Designing a minibinder for the Spiroplasma PTS system cellobiose-specific IIA component

Target sequence: MNEKIINVSMELIATSGNAKSLGLSAINMAKEGDFEKSKETLKEAKLELNKVHKIHAELISDEAGGEKLDISLLFIHSQDHLTSAIIILDLAEHLINLYSLNN

Starting binder sequence: DNANEPVELTPEKIAELYEFAEKVSNASPKFRELLLELIRKAEAGELTELEMHRMLKEMADEALKTPGFTVEMKRDFALIMVRVLGV

All structures and binding changes here are computed by a model that judges predicted interfaces, and none has been measured.

1. The first step changes A to P at position 3, in the binder's opening loop, where the alanine rests on target S25. How does this change binding? It is predicted to boost binding, and the variant becomes the incumbent. The proline covers target L24 as well as S25, and binder D1 gains a salt bridge to target K20. The ring probably adds nonpolar contact while stiffening the loop.

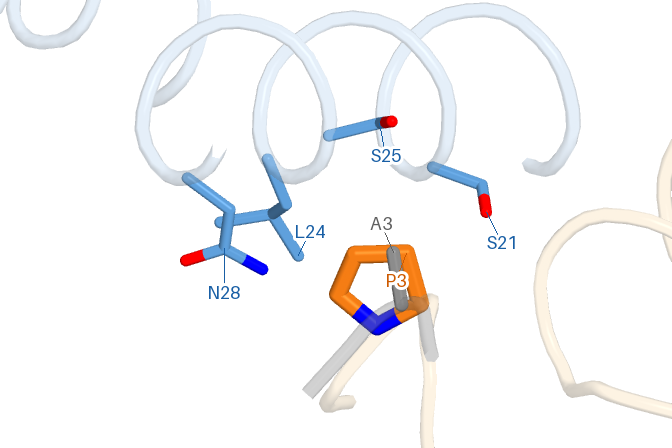
A to P at position 3 near target L24 and S25, with the old side chain gray, the new one orange and target residues blue. These views use one predicted model apiece and draw its polar contacts as dashes; a bond that most other predictions lack is treated as absent in the text.

2. Binder K57, in helix 3, lies against target T15 and N18 and pairs with E48, close to the like-charged K51. Binder M81, in helix 4, meets target M10, I13 and A14. Might K to T at position 57, with M to L at position 81, make a weaker binder? Yes, far weaker in the prediction. The threonine touches target A14 and N18 without a salt bridge, and the leucine keeps only I13. Lost reach at either position could be responsible.

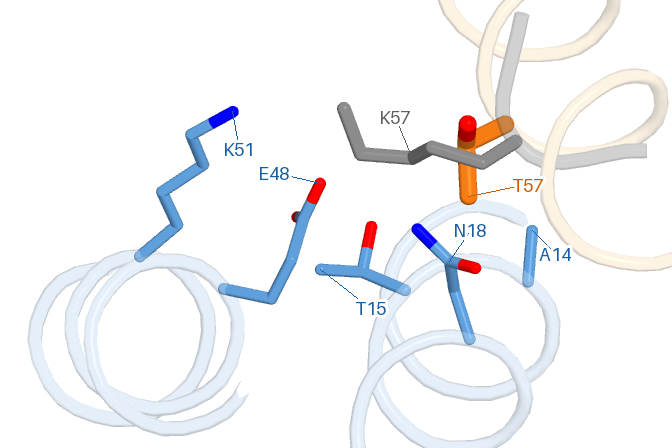
K to T at position 57, with target A14, T15, N18, E48 and K51.

3. In helix 4, binder K74 hydrogen-bonds to target N7 and leans on M10. Does K to Y at position 74 give a weaker or stronger partner? Much weaker, the model suggests. The tyrosine touches both residues but makes no hydrogen bond, while binder A63 and L64 lose contact with target M10 and N7, respectively. A rigid ring seems a poor substitute for a slender chain with a polar tip.

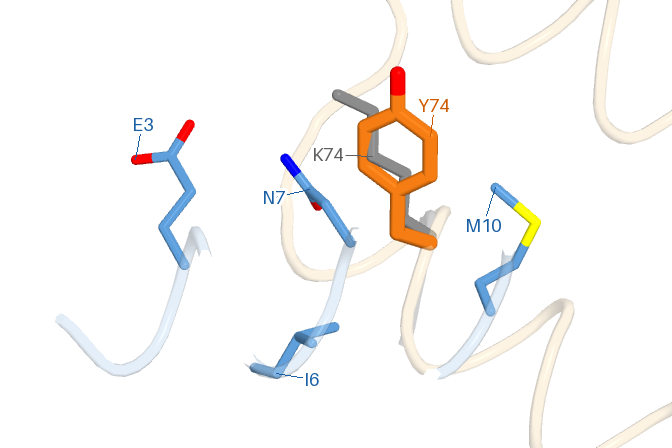
K to Y at position 74, with target N7 and M10.

4. Binder L50, in helix 3, sits against target S21 and L22, and K74 has its hydrogen bond to target N7. Is L to V at position 50, with K to H at position 74, a good idea? Predicted affinity drops sharply. The valine only grazes target S21 and S25, and the histidine loses the same contacts as the tyrosine did. That repetition points toward position 74, though the shorter valine may contribute.

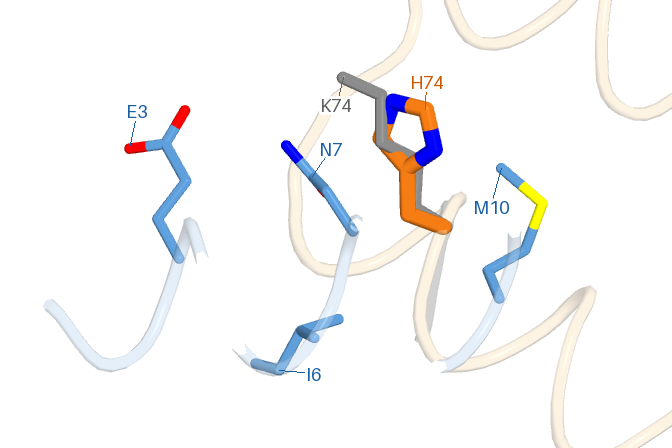
K to H at position 74, with target N7 and M10.

5. Binder E49, in helix 3, just brushes target S21, while F77, in helix 4, presses on target M10. How do E to R at position 49 and F to K at position 77 affect the favorability of binding? Computed favorability goes down steeply, and the model cannot place the binder with confidence. Putting a charge against the nonpolar M10 is a plausible cause, but the two mutations cannot be separated.

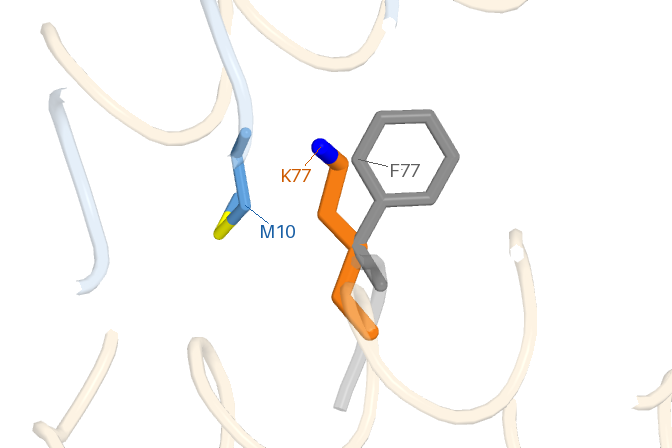
F to K at position 77, with target M10.

6. In the opening loop, binder D1 forms a salt bridge with target K20, and binder N4 skims target N28. What do D to S at position 1 and N to D at position 4 do to binding? Together they raise predicted binding, and both pass into the new incumbent. The serine gives up the salt bridge and lightly touches target L24, while the aspartate still skims N28. These contacts do not explain the gain, and neither mutation can be credited alone.

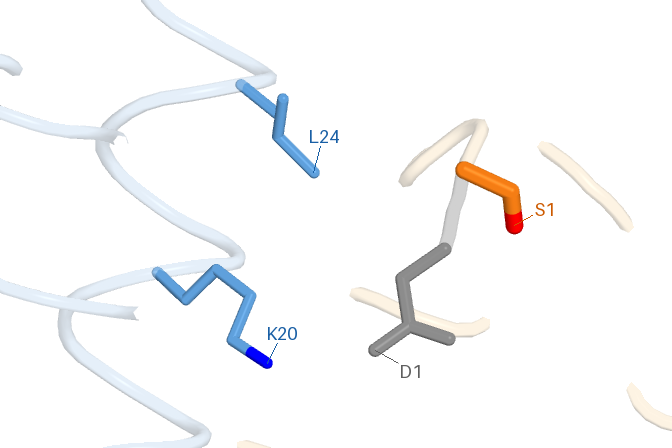
D to S at position 1, with target K20 and L24.

7. Binder F77 lays its ring against target M10. Would F to W at position 77 weaken the binder? It is predicted to be about equivalent, so the incumbent stays. The tryptophan keeps the M10 contact. Elsewhere, binder K74 gains a salt bridge to target E3, while K57 loses its bridge to E48 and two packing contacts disappear. There appears to be room for a larger aromatic, without a net benefit.

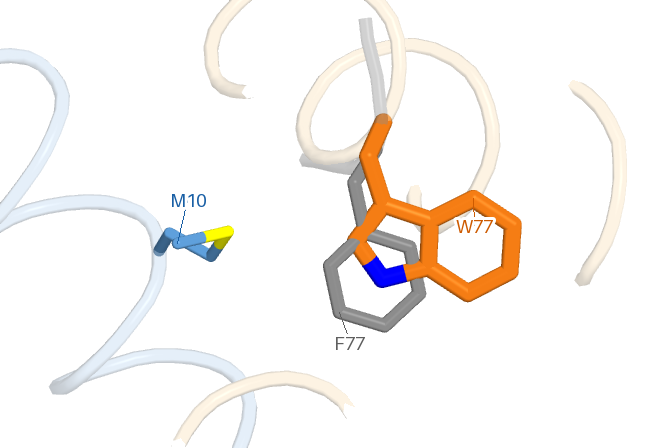
F to W at position 77, with target M10.

8. Binder K57 runs past target T15 and N18 to pair with E48. Is the partner made by K to R at position 57 weaker or stronger? Apparently neither, according to the model, and the lysine is kept. The arginine preserves those contacts and adds a hydrogen bond to target T15. Both side chains are long, flexible and positive, which probably explains why they are interchangeable.

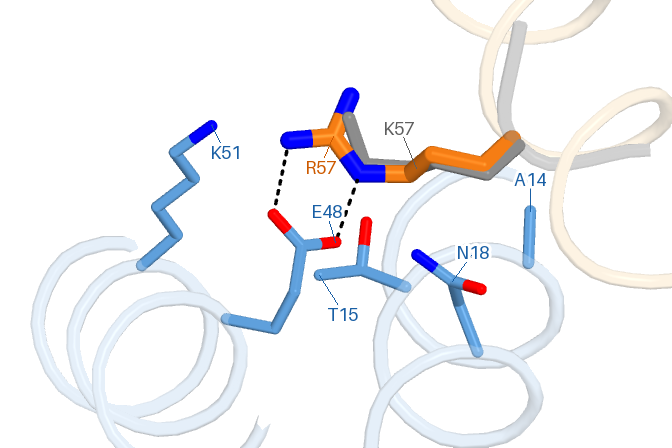
K to R at position 57, with target T15, N18, E48 and K51.

9. Binder A60, within helix 3, makes only faint contact with target M10 and A14. Is A to P at position 60 a good idea or a bad one? A bad one by the prediction, with a large drop in binding. The proline sits against target M10, E11 and A14, but binder K57, A63 and V71 each lose a contact. Proline lacks the backbone hydrogen that a helix needs, so it probably distorts this one.

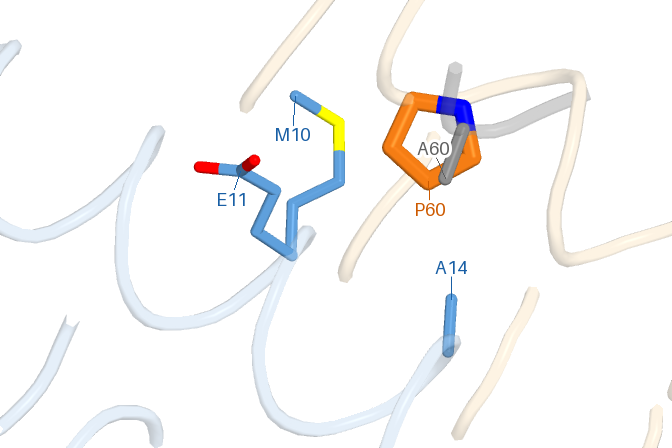
A to P at position 60, with target M10, E11 and A14.

10. Binder P3 covers target L24 and S25, and K57 lies near both target E48 and K51. How does the favorability of binding respond to P to H at position 3, with K to D at position 57? It goes down in the calculation. The histidine keeps only L24. The aspartate hydrogen-bonds to target T15 and N18 and pairs with K51, but now faces a like charge in E48. The new polar bonds evidently do not offset what the two mutations cost.

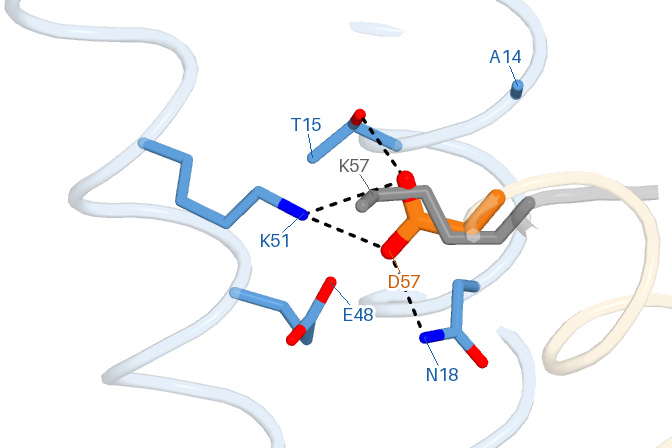
K to D at position 57, with target T15, N18, E48 and K51.

11. The ring of binder P3 rests on target L24 and S25. What does P to G at position 3 do to binding? It erodes predicted binding. The glycine holds no lasting contact with the target. Lacking a side chain, it offers little to pack and probably loosens the loop, which fits the earlier advantage of proline over alanine.

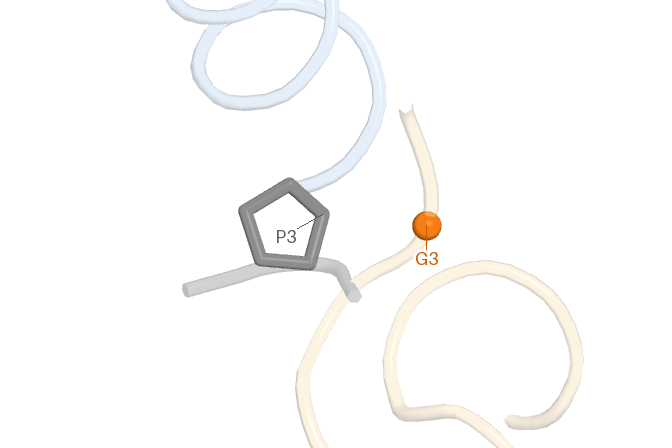
P to G at position 3, with the old binder laid onto the new pose and no target residue near enough to draw.

12. Binder K57 combines packing on target T15 and N18 with a salt bridge to E48. Could K to Y at position 57 leave the binder weaker? Yes, the model makes it far weaker. The tyrosine keeps the packing and hydrogen-bonds to target K51, but cannot form the salt bridge. Since that bridge also vanished in step 7 at no net cost, the position may need flexibility and positive charge more than that particular pairing.

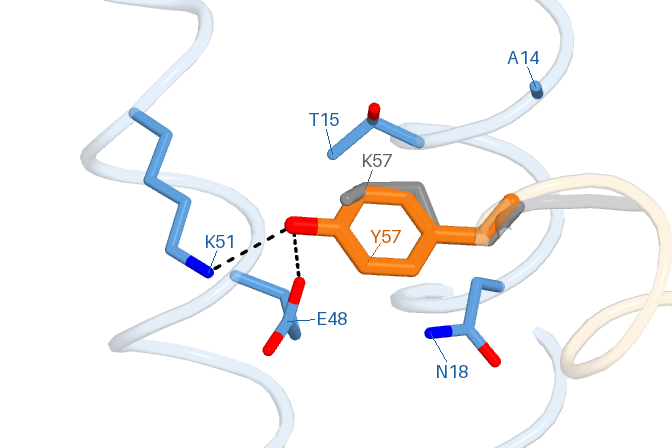
K to Y at position 57, with target T15, N18, E48 and K51.

13. Binder L50 lies over target S21 and L22. Does L to Y at position 50 make a weaker or stronger partner? Neither, on this prediction, so the leucine remains. The tyrosine holds on to target L22 and trades S21 for S25. This patch seems to accept either of these large side chains.

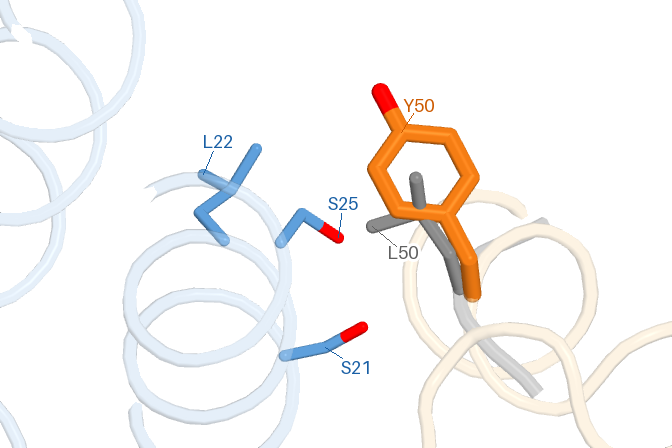
L to Y at position 50, with target S21, L22 and S25.

14. Binder L64, in helix 3, touches target N7, M10 and E11. Is L to Q at position 64 worth making? Not especially: predicted binding holds steady, and the incumbent is unchanged. The glutamine stays against M10, lets go of N7 and hydrogen-bonds to E11. Where nonpolar and charged target surface meet, a polar bond can apparently make up for some lost packing.

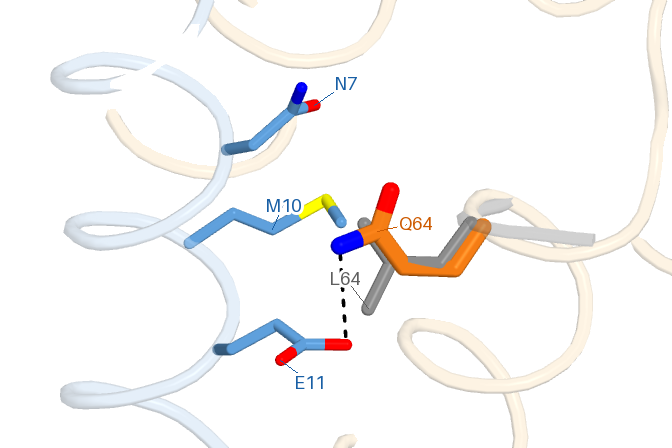
L to Q at position 64, with target N7, M10 and E11.

15. Binder H53, in helix 3, covers target G17 and S21, while V71, in helix 4, meets target E3 and I6. How is the favorability of binding affected by H to S at position 53, with V to F at position 71? It is computed to fall. The serine hydrogen-bonds to S21 but leaves G17, and the phenylalanine adds target N2. Binder A78 and M81 each lose a contact. Either lost coverage at 53 or extra bulk at 71 could be the cause.

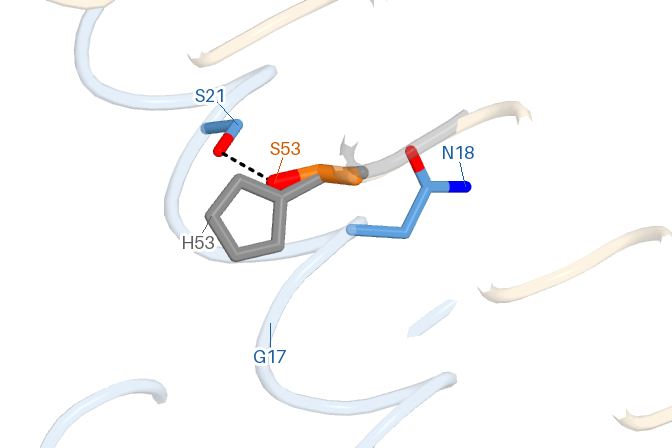
H to S at position 53, with target G17, N18 and S21.

16. Binder H53 sits over target G17 and S21, and K74 bonds to target N7. How does binding change with H to Q at position 53 and K to Y at position 74? Predicted binding erodes severely, and no reliable pose emerges. The tyrosine was already very costly alone in step 3, so this says little about glutamine at 53.

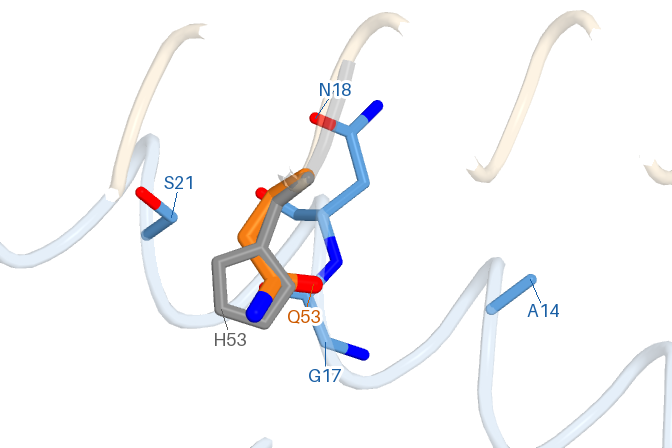
H to Q at position 53, with the variant laid onto the earlier design's pose beside target G17 and S21.

17. Binder V71 touches target E3 and I6. Might V to A at position 71 weaken the binder? The prediction has it roughly equivalent, and the valine stays. The alanine keeps only E3, while binder K74 gains a salt bridge to that same residue. Either the I6 contact matters little or the new pairing compensates.

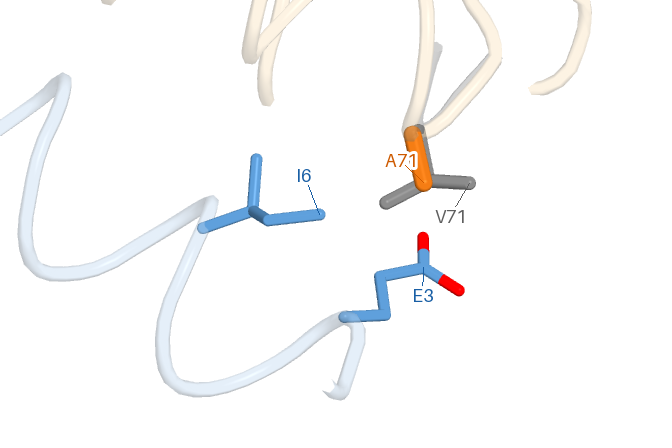
V to A at position 71, with target E3 and I6.

18. Binder K57 pairs with target E48, and M81 spans target M10, I13 and A14. Is the variant with K to M at position 57 and M to I at position 81 a weaker or stronger partner? Far weaker, it appears from the model. The new methionine lies along target A14, T15, N18 and E48 but carries no charge, and the isoleucine hardly reaches M10 and I13. As in step 2, losing the charge and shortening residue 81 come together, so their shares are unknown.

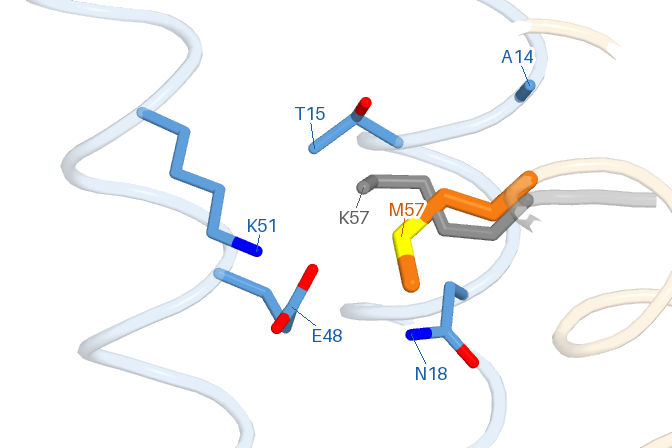
K to M at position 57, with target A14, T15, N18 and E48.

19. Binder E49 makes only glancing contact with target S21. Is E to D at position 49 a good idea or a bad one? Neither, really: modelled binding holds steady, and the incumbent stands. The aspartate grazes S21 just as lightly, and binder N2 picks up a hydrogen bond to target N28. Shortening a peripheral side chain while keeping its charge probably disturbs little.

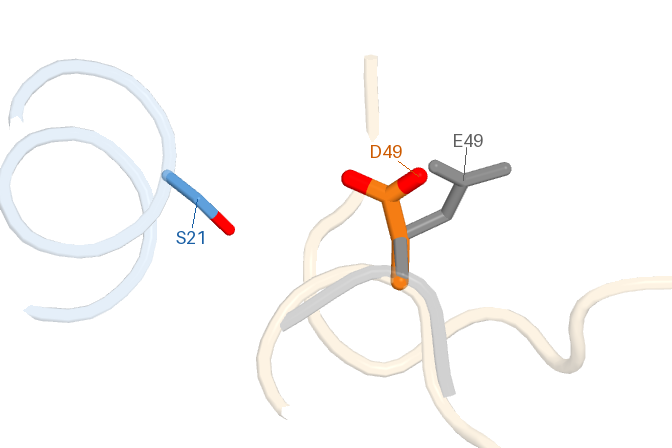
E to D at position 49, with target S21.

The best design is the incumbent from step 6, carrying D to S at position 1, A to P at position 3 and N to D at position 4. It is predicted to bind far better than the start, with a confidently modelled interface.

Final binder sequence: SNPDEPVELTPEKIAELYEFAEKVSNASPKFRELLLELIRKAEAGELTELEMHRMLKEMADEALKTPGFTVEMKRDFALIMVRVLGV

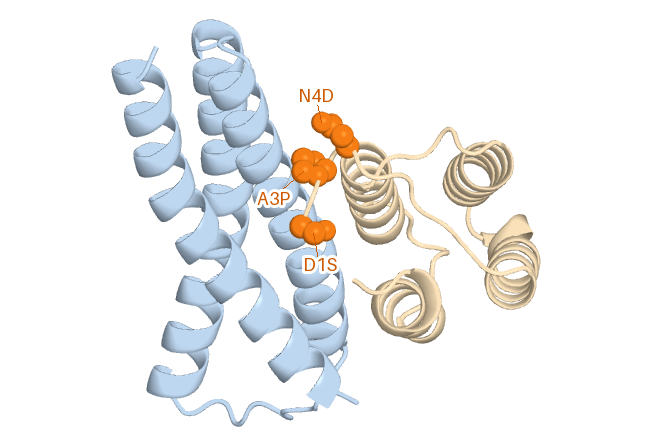
The whole final complex, with the target pale blue, the binder pale orange and the side chains that differ from the start as orange spheres.

For this target, the predictions favor a binder whose helices 3 and 4 surround target M10, using A63, L64, K74, F77, A78 and M81. They favor lysine at 74, bonding to target N7, lysine or arginine at 57, near target E48, and proline at 3, against target L24 and S25. Position 77 takes phenylalanine or tryptophan, 50 takes leucine or tyrosine, 64 takes leucine or glutamine, and 71 takes valine or alanine. Keeping H53 and M81 is prudent, although they were only ever changed alongside other mutations, and S1 and D4 are supported only as a pair.

The predictions argue against tyrosine at 57 or 74, glycine at 3 and proline inside helix 3. Less certainly, they discourage histidine at 74, a charge at 77 and shorter, branched side chains at 81.